The surface covered by this 68-residue minibinder belonged to an F-box domain-containing protein from lamiids, whose sequence here may represent a single domain. It consisted of neighboring strands bordered by loops, with exposed aromatic rings, accessible backbone and scattered charges.

Target sequence: MLAARELSIVWGNKPEYWQWIRLPESRFSEVAELLNVCLLEIWGNINTIVLSSCTNYAAYLVFTCSTITYGFKFHPANGSVSISGHEREKRSFYLVPKEEQRQMYQIGGQLEDEAWKGTQYPTRRDDGWMEVELGEYFVKGGEDGDLDVSLVMFSGNWKRGIVIQGIEIRPKE

Starting binder: RNPRFEIRDDGTFVLTFPDRRPPDAQASLAQLLERVREDPAGGGTVEETDRRVVVDYRGYRYVLEFLQ

A model of the two together, with the target as the first chain:
């Protein structure tokens, strides 16, 4: 897993936007808590030489929500996977568990224009953190360069309260 | 307060705010402009008009519309 400190978190060094904390469940790495931004942008990078050939990999954002979380129910986030600067995949996903998104829209009465159909949602891990797939890439073998993954939300609404543990890159299928 | 959200057929994210500008709208725009300026490799633009901000950045397009 790429720890949050190994990620490129845009403005992650600005204490007005991000706070670096230690949680009991993340014993050897700091985690990044989002305090307040409009633009969320996070990059992870891994050299393809450490990946197994003929293997399908997926990248997962590993995160949780603090007690005060807002700004993530209005629209999905975007993820991307690139190899040597060439984008291979884009996708959209919510950073809010499906049951929370669904309950809000049902209370509002009109359901059809409050949720993006077919969009992925986070799932709970055995360790109590959540994860969402940012994208996938089949490693043939002999690639030269880095696998780059990204998470972005460029909307003009303020966002608060996600806590980033890292990005896990692992075999899928 | 909470924007309405849609995705157009071309993949553009559209957020419509009930207020002309939410609190801190100027600060949020300044943050987007700062990012586009400091990352020229992102190839992005931000266009602002009276009732609309259009953000093109890293192949994503966001349109923020303000009704008041």

Initially, the binder's helix lay against target Trp11, Cys38, Leu39 and Trp158, while its strands covered target Pro76, Asn78, Trp116 and Phe154. All structures, and every gain or loss of binding, came from computation, and no experiment checked them. Each step altered the parent, meaning the best design so far, and was compared with it.

## Step 1: position 63

The replacement p.Val63Ile came out about level in the prediction, and the parent was kept. Neither side chain at this position in the binder's fifth strand touched the target steadily, so the extra carbon probably had little to act on.

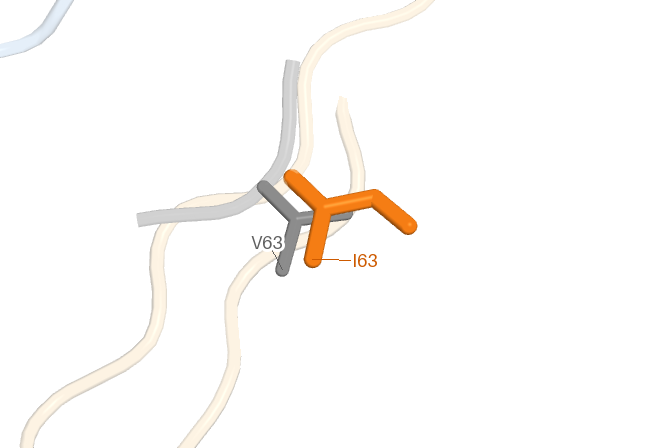
Close-up of p.Val63Ile, with the old side chain gray, the new one orange, and no target residue (blue in other close-ups) near enough to draw. Throughout, dashed lines are the polar contacts of just the one model drawn; the text counts only contacts that most of the models share.

## Step 2: position 38

In the helix, p.Glu38Tyr was computed to be unfavorable and was dropped. The glutamate had packed against target Trp11 and hydrogen-bonded to it, whereas the variant could not be placed reliably. A flexible carboxylate may have suited the indole NH better than a bulky phenol did.

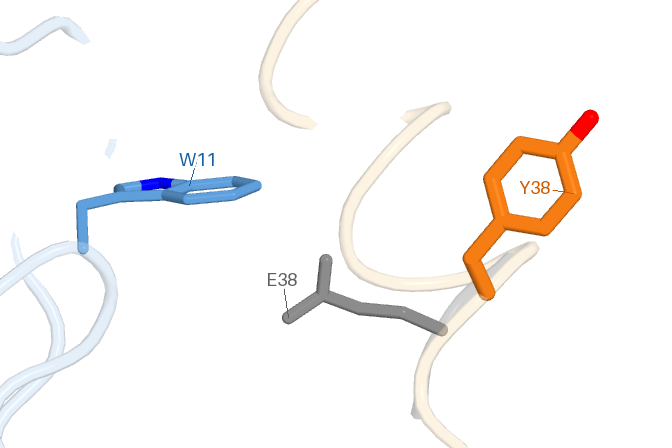
The p.Glu38Tyr replacement beside target Trp11.

## Step 3: position 13

With p.Phe13Trp, predicted binding was essentially unchanged, and the parent stayed. In the second strand, phenylalanine had rested on target Pro76 and Asn78. Tryptophan kept both and reached target Ser92, suggesting room for a larger ring in this pose but no reward for it.

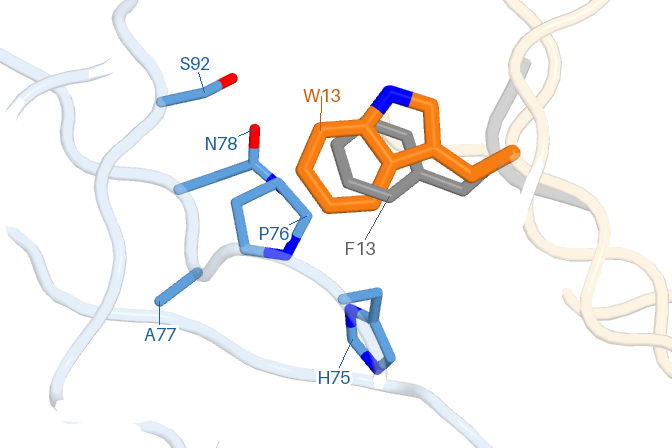
The p.Phe13Trp replacement with target Pro76, Asn78 and Ser92.

## Step 4: position 32

The helix replacement p.Leu32Val was computed to be roughly neutral and was not retained. Valine packed on target Leu39 as leucine had, so a smaller aliphatic group apparently sufficed. Elsewhere, binder Leu64 lost touch with target Gly156.

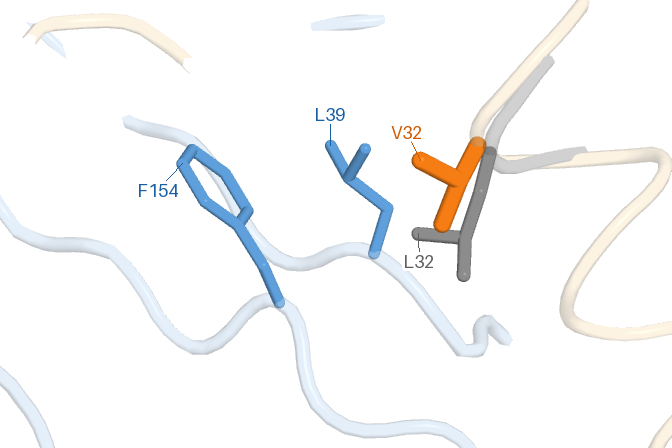
The p.Leu32Val replacement near target Leu39 and Phe154.

## Step 5: position 35

The variant p.Arg35Ser came out behind in the prediction and was discarded. From the helix, arginine had lain along target Val10, Trp11 and Leu39 and formed a salt bridge with target Glu41. Serine has neither that reach nor that charge, which may explain why no dependable binding arrangement emerged.

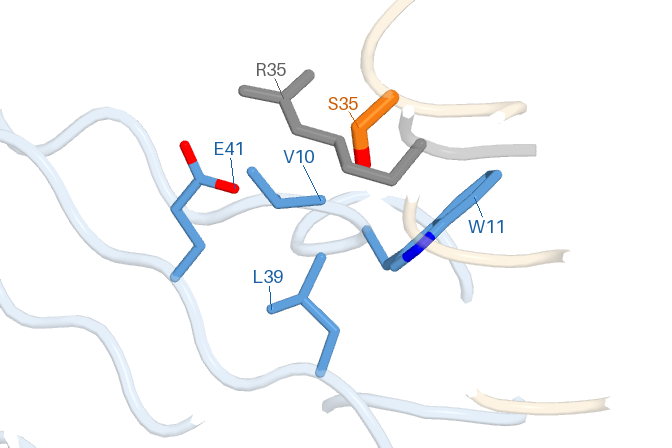
The p.Arg35Ser replacement with target Val10, Trp11, Leu39 and Glu41.

## Step 6: positions 60 and 62

Together, p.Tyr60Phe and p.Tyr62His were computed to be unfavorable, so the parent stood. In the fifth strand, Tyr60 had covered target Asn78, Lys90, Val152 and Phe154, while Tyr62 had packed on target Phe154 and Ser155 and hydrogen-bonded to Asn78. The variant's placement was uncertain. Losing a hydroxyl at 60 or shrinking the ring at 62 could each have been responsible.

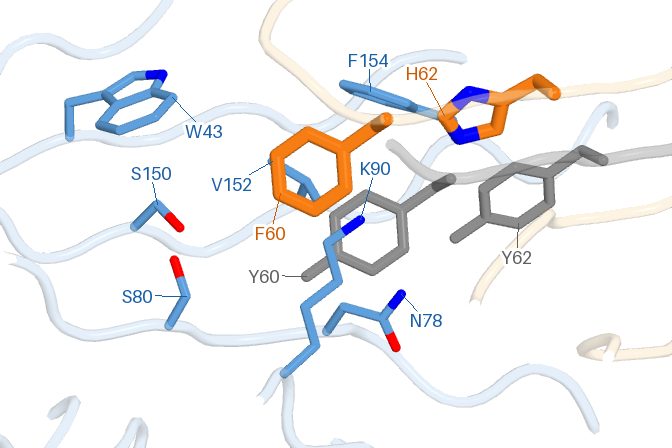
The p.Tyr60Phe and p.Tyr62His replacements with target Asn78, Lys90, Val152 and Phe154.

## Step 7: positions 35 and 57

The pair p.Arg35Gly and p.Tyr57Phe came out behind in the prediction and was set aside. It removed two polar partners of target Glu41, the arginine and the hydroxyl of fourth-strand Tyr57, and left the pose unresolved. Since shortening Arg35 alone had already been costly, the result said little about Tyr57.

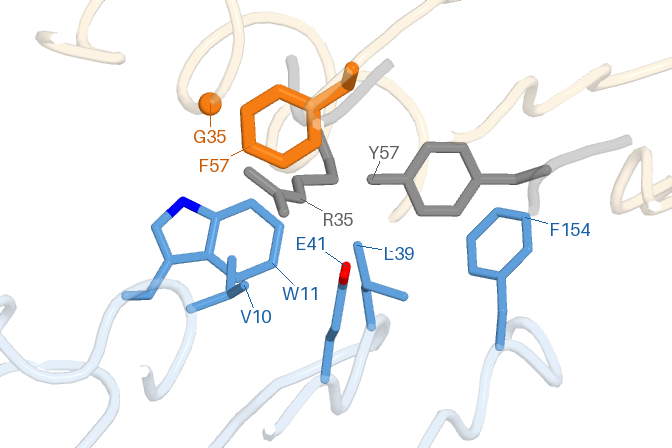
The p.Arg35Gly and p.Tyr57Phe replacements with target Trp11, Glu41 and Phe154.

## Step 8: position 39

For p.Asp39Glu, the prediction was close to a tie, and the parent remained. This loop aspartate had sat near the like charge of target Glu41, while glutamate made no lasting contact. Any relief from repulsion brought no net gain, and binder Leu64 again left target Gly156.

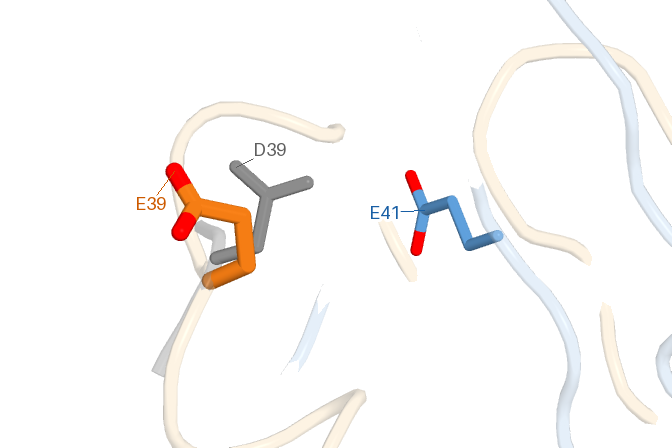
The p.Asp39Glu replacement near target Glu41.

## Step 9: position 45

The replacement p.Thr45Val came out far ahead in the prediction and became the parent. Neither residue, in the third strand, had a steady target contact, so the effect was presumably indirect. Valine suits strands and, lacking a hydroxyl, may have improved the binder's own packing.

Binder Leu15 and Ser28 gained packing on target Phe154, and Ser28 formed a hydrogen bond to the backbone of target Asn157. Meanwhile, binder Asn2 and Pro3 left target Phe74, and Leu15 left target His75.

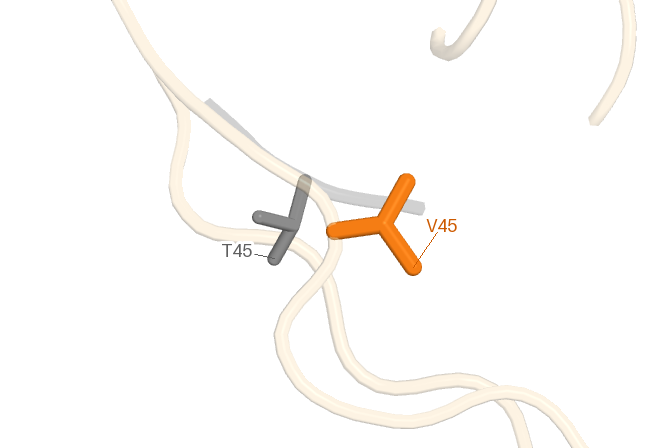
The p.Thr45Val replacement, with no target residue close enough to draw.

## Step 10: position 28

In the helix, p.Ser28Arg was computed to be strongly unfavorable and was rejected. Serine had nestled against target Cys38, Phe154 and Gly156, hydrogen-bonding to the backbone at Gly156 and Asn157. Arginine reached target Trp158 but lost the Asn157 bond and the Phe154 contact, and binder Leu15 also left Phe154. The long side chain probably hindered close approach.

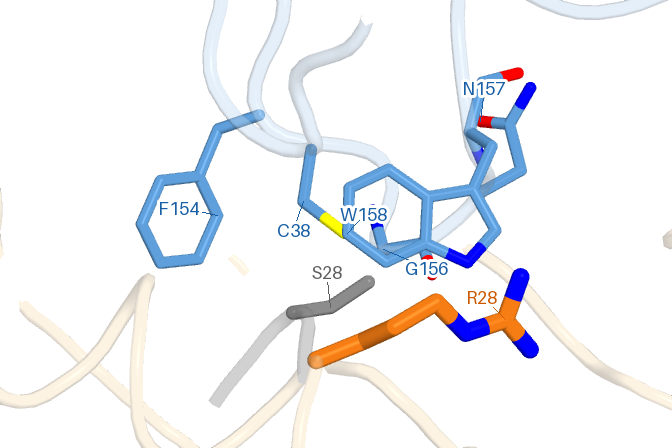
The p.Ser28Arg replacement with target Cys38, Phe154, Gly156, Asn157 and Trp158.

## Step 11: position 64

The variant p.Leu64Asn came out behind in the prediction and was not kept. In the fifth strand, it traded leucine's packing on target Phe154 for a hydrogen bond to the backbone of target Gly156. Binder Leu15 and Ser28 also lost Phe154, suggesting that one polar bond could not repay the loss of nonpolar cover.

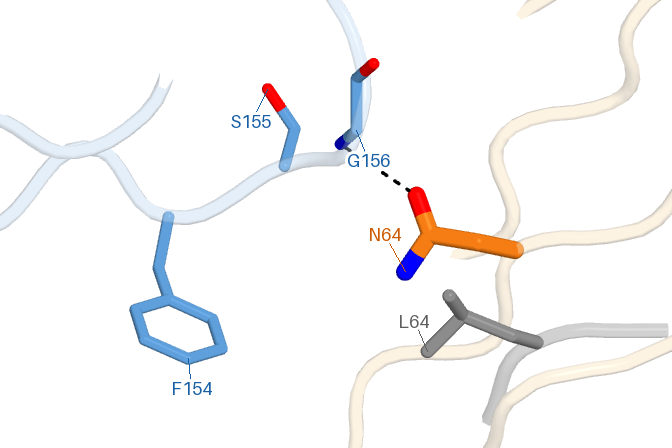
The p.Leu64Asn replacement with target Phe154, Ser155 and Gly156.

## Step 12: position 24

The helix replacement p.Asp24Asn was computed to be favorable and was carried forward. Aspartate had only grazed target Gly156 and Trp158. Asparagine hydrogen-bonded to the Gly156 backbone, and binder Pro3 gained packing on the same glycine. An amide can donate a hydrogen bond and is easier to bury than a carboxylate, either of which may have helped.

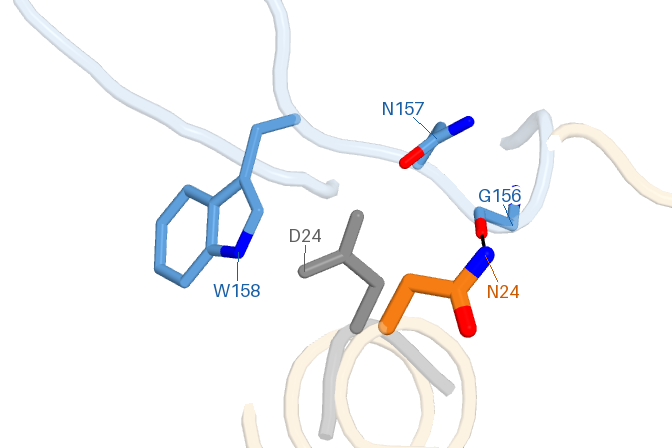
The p.Asp24Asn replacement with target Gly156, Asn157 and Trp158.

## Step 13: position 60

With p.Tyr60Arg, the design came out far behind in the prediction, and the parent was retained. Tyrosine had packed on target Asn78 and Lys90 and hydrogen-bonded to the Gly79 backbone. Arginine instead formed hydrogen bonds to target Ser80 and Ser150 and a salt bridge with Glu87. The pose shifted, taking binder Phe5 off target His75 and Pro76, and binder Ser28 off target Phe154. The new polar links apparently could not substitute for the tyrosine's fit.

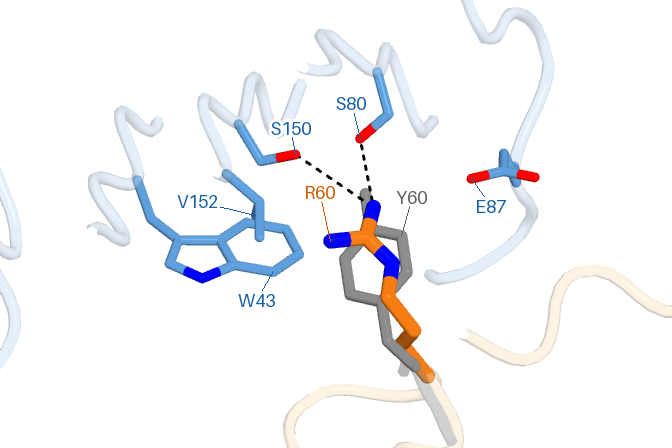
The p.Tyr60Arg replacement with target Ser80, Glu87 and Ser150, the old binder overlaid on the new pose.

## Step 14: position 32

The replacement p.Leu32Phe was computed to be markedly unfavorable and was dropped. In this parent, the leucine packed on target Phe154. With phenylalanine, no trustworthy complex was obtained, perhaps because the rigid ring overfilled the space under the helix.

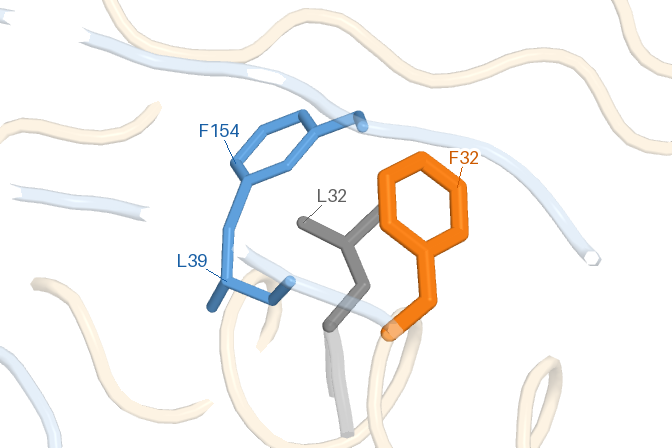
The p.Leu32Phe replacement near target Leu39 and Phe154.

## Step 15: positions 7 and 57

Combined, p.Ile7Leu and p.Tyr57His came out ahead in the prediction, and both entered the parent. In the first strand, residue 7 moved from target Trp116 to Pro76 and Asn78, which leucine's different branching may have allowed. Histidine gave up the tyrosine's packing on target Leu39 and Glu41 and its hydrogen bond to Glu41. Binder Leu15 gained target Gly156. Neither replacement was tried alone, so the credit could not be divided.

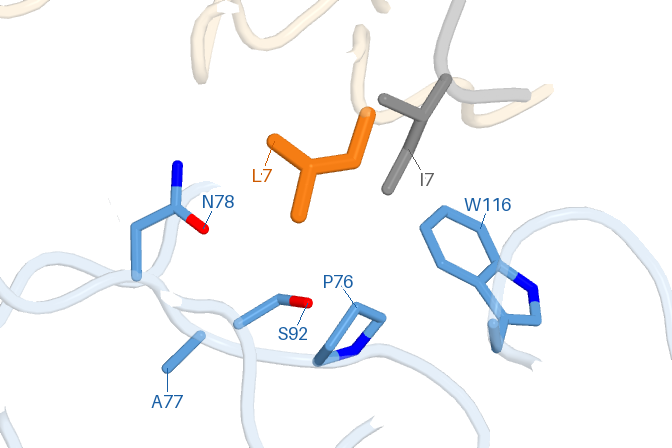
The p.Ile7Leu replacement with target Pro76, Asn78 and Trp116.

## Step 16: position 32

The variant p.Leu32Met came out well behind in the prediction and was discarded. Methionine kept leucine's contact with target Phe154 and added Cys38, Leu39 and Ser155. However, binder Leu7 lost target Pro76 and Asn78, and binder Phe5 lost target Ser155. Given the valine and phenylalanine results, a longer or bulkier residue here may have pried the binder's strands away.

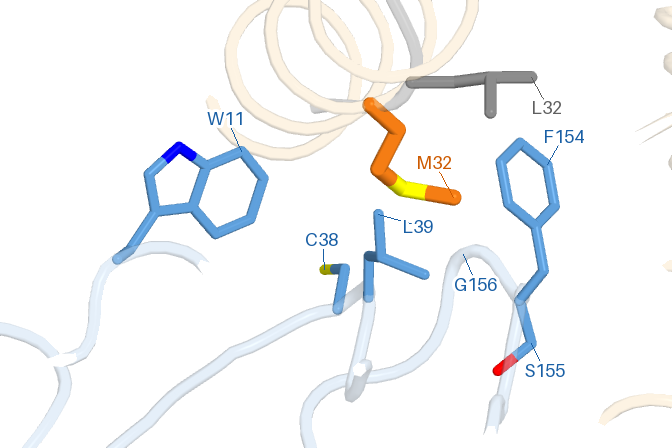
The p.Leu32Met replacement with target Cys38, Leu39, Phe154 and Ser155.

## Step 17: position 5

In the first strand, p.Phe5Leu was computed to be unfavorable, leaving the parent in place. Leucine preserved phenylalanine's contacts with target His75, Trp116 and Ser155 but missed Pro76, and binder Leu15 lost target Gly156. The broad ring probably filled this site more completely.

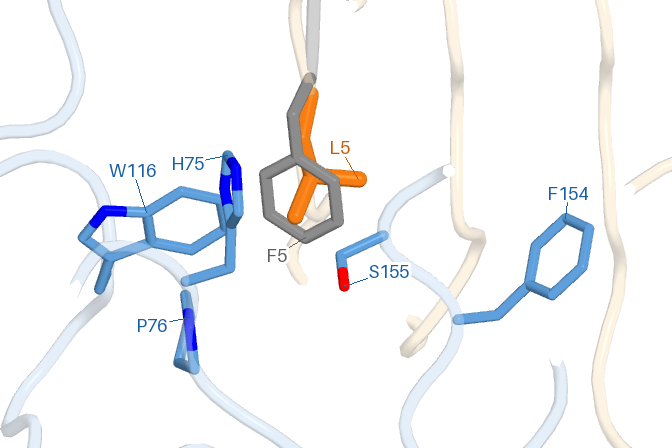
The p.Phe5Leu replacement with target His75, Pro76, Trp116 and Ser155.

## Step 18: position 13

Applied to the current parent, p.Phe13Trp came out far behind in the prediction and was not adopted. Phenylalanine by now packed on target Asn78, Val152, Met153 and Phe154, of which tryptophan kept only Asn78. Binder Leu7 also lost target Pro76 and Asn78. The same replacement had been neutral in step 3, so the intervening changes had apparently seated this ring in a tighter site.

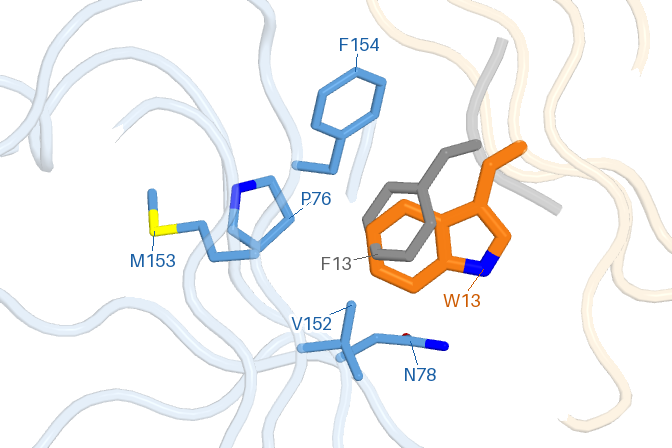
The p.Phe13Trp replacement with target Asn78, Val152, Met153 and Phe154.

## The resulting design

The best design carried p.Ile7Leu, p.Asp24Asn, p.Thr45Val and p.Tyr57His. It came out far ahead of the starting binder in the prediction, with a confidently modelled interface.

Final binder: RNPRFELRDDGTFVLTFPDRRPPNAQASLAQLLERVREDPAGGGVVEETDRRVVVDHRGYRYVLEFLQ

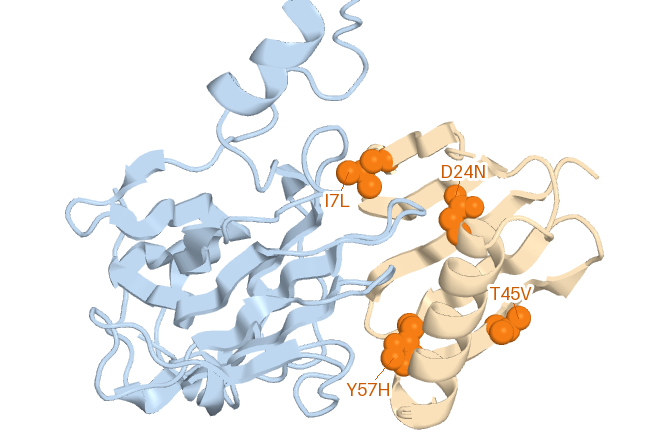
The whole final complex, with the target pale blue, the binder pale orange and side chains differing from the start as orange spheres.

## What the target preferred

The predictions favored close, largely nonpolar cover of target Phe154, supplied by binder Phe13, Leu15, Ser28, Leu32, Tyr62 and Leu64. Size mattered: they preferred phenylalanine at 13, a small residue at 28, a compact aliphatic at 32 and a nonpolar side chain at 64. Around target Pro76 and Asn78, they favored aromatic Phe5 and Tyr60, alongside Leu7, whose benefit was seen only together with His57.

Polar groups were favored where they met a matching partner: binder Asn24 at the backbone of target Gly156, long, positive Arg35 at target Glu41, and Glu38 at target Trp11. Binder Gln31, never varied, hydrogen-bonded to the backbone of target Cys38 and Leu39. Away from the interface, valine was strongly preferred to threonine at binder position 45.

The computed results argued against added bulk at binder positions 13, 28, 32 and 38, against shortening Arg35 or Phe5, and against trading the packing of Tyr60 or Leu64 for polar bonds. Extra contacts at one position were a poor bargain when neighboring residues lost theirs.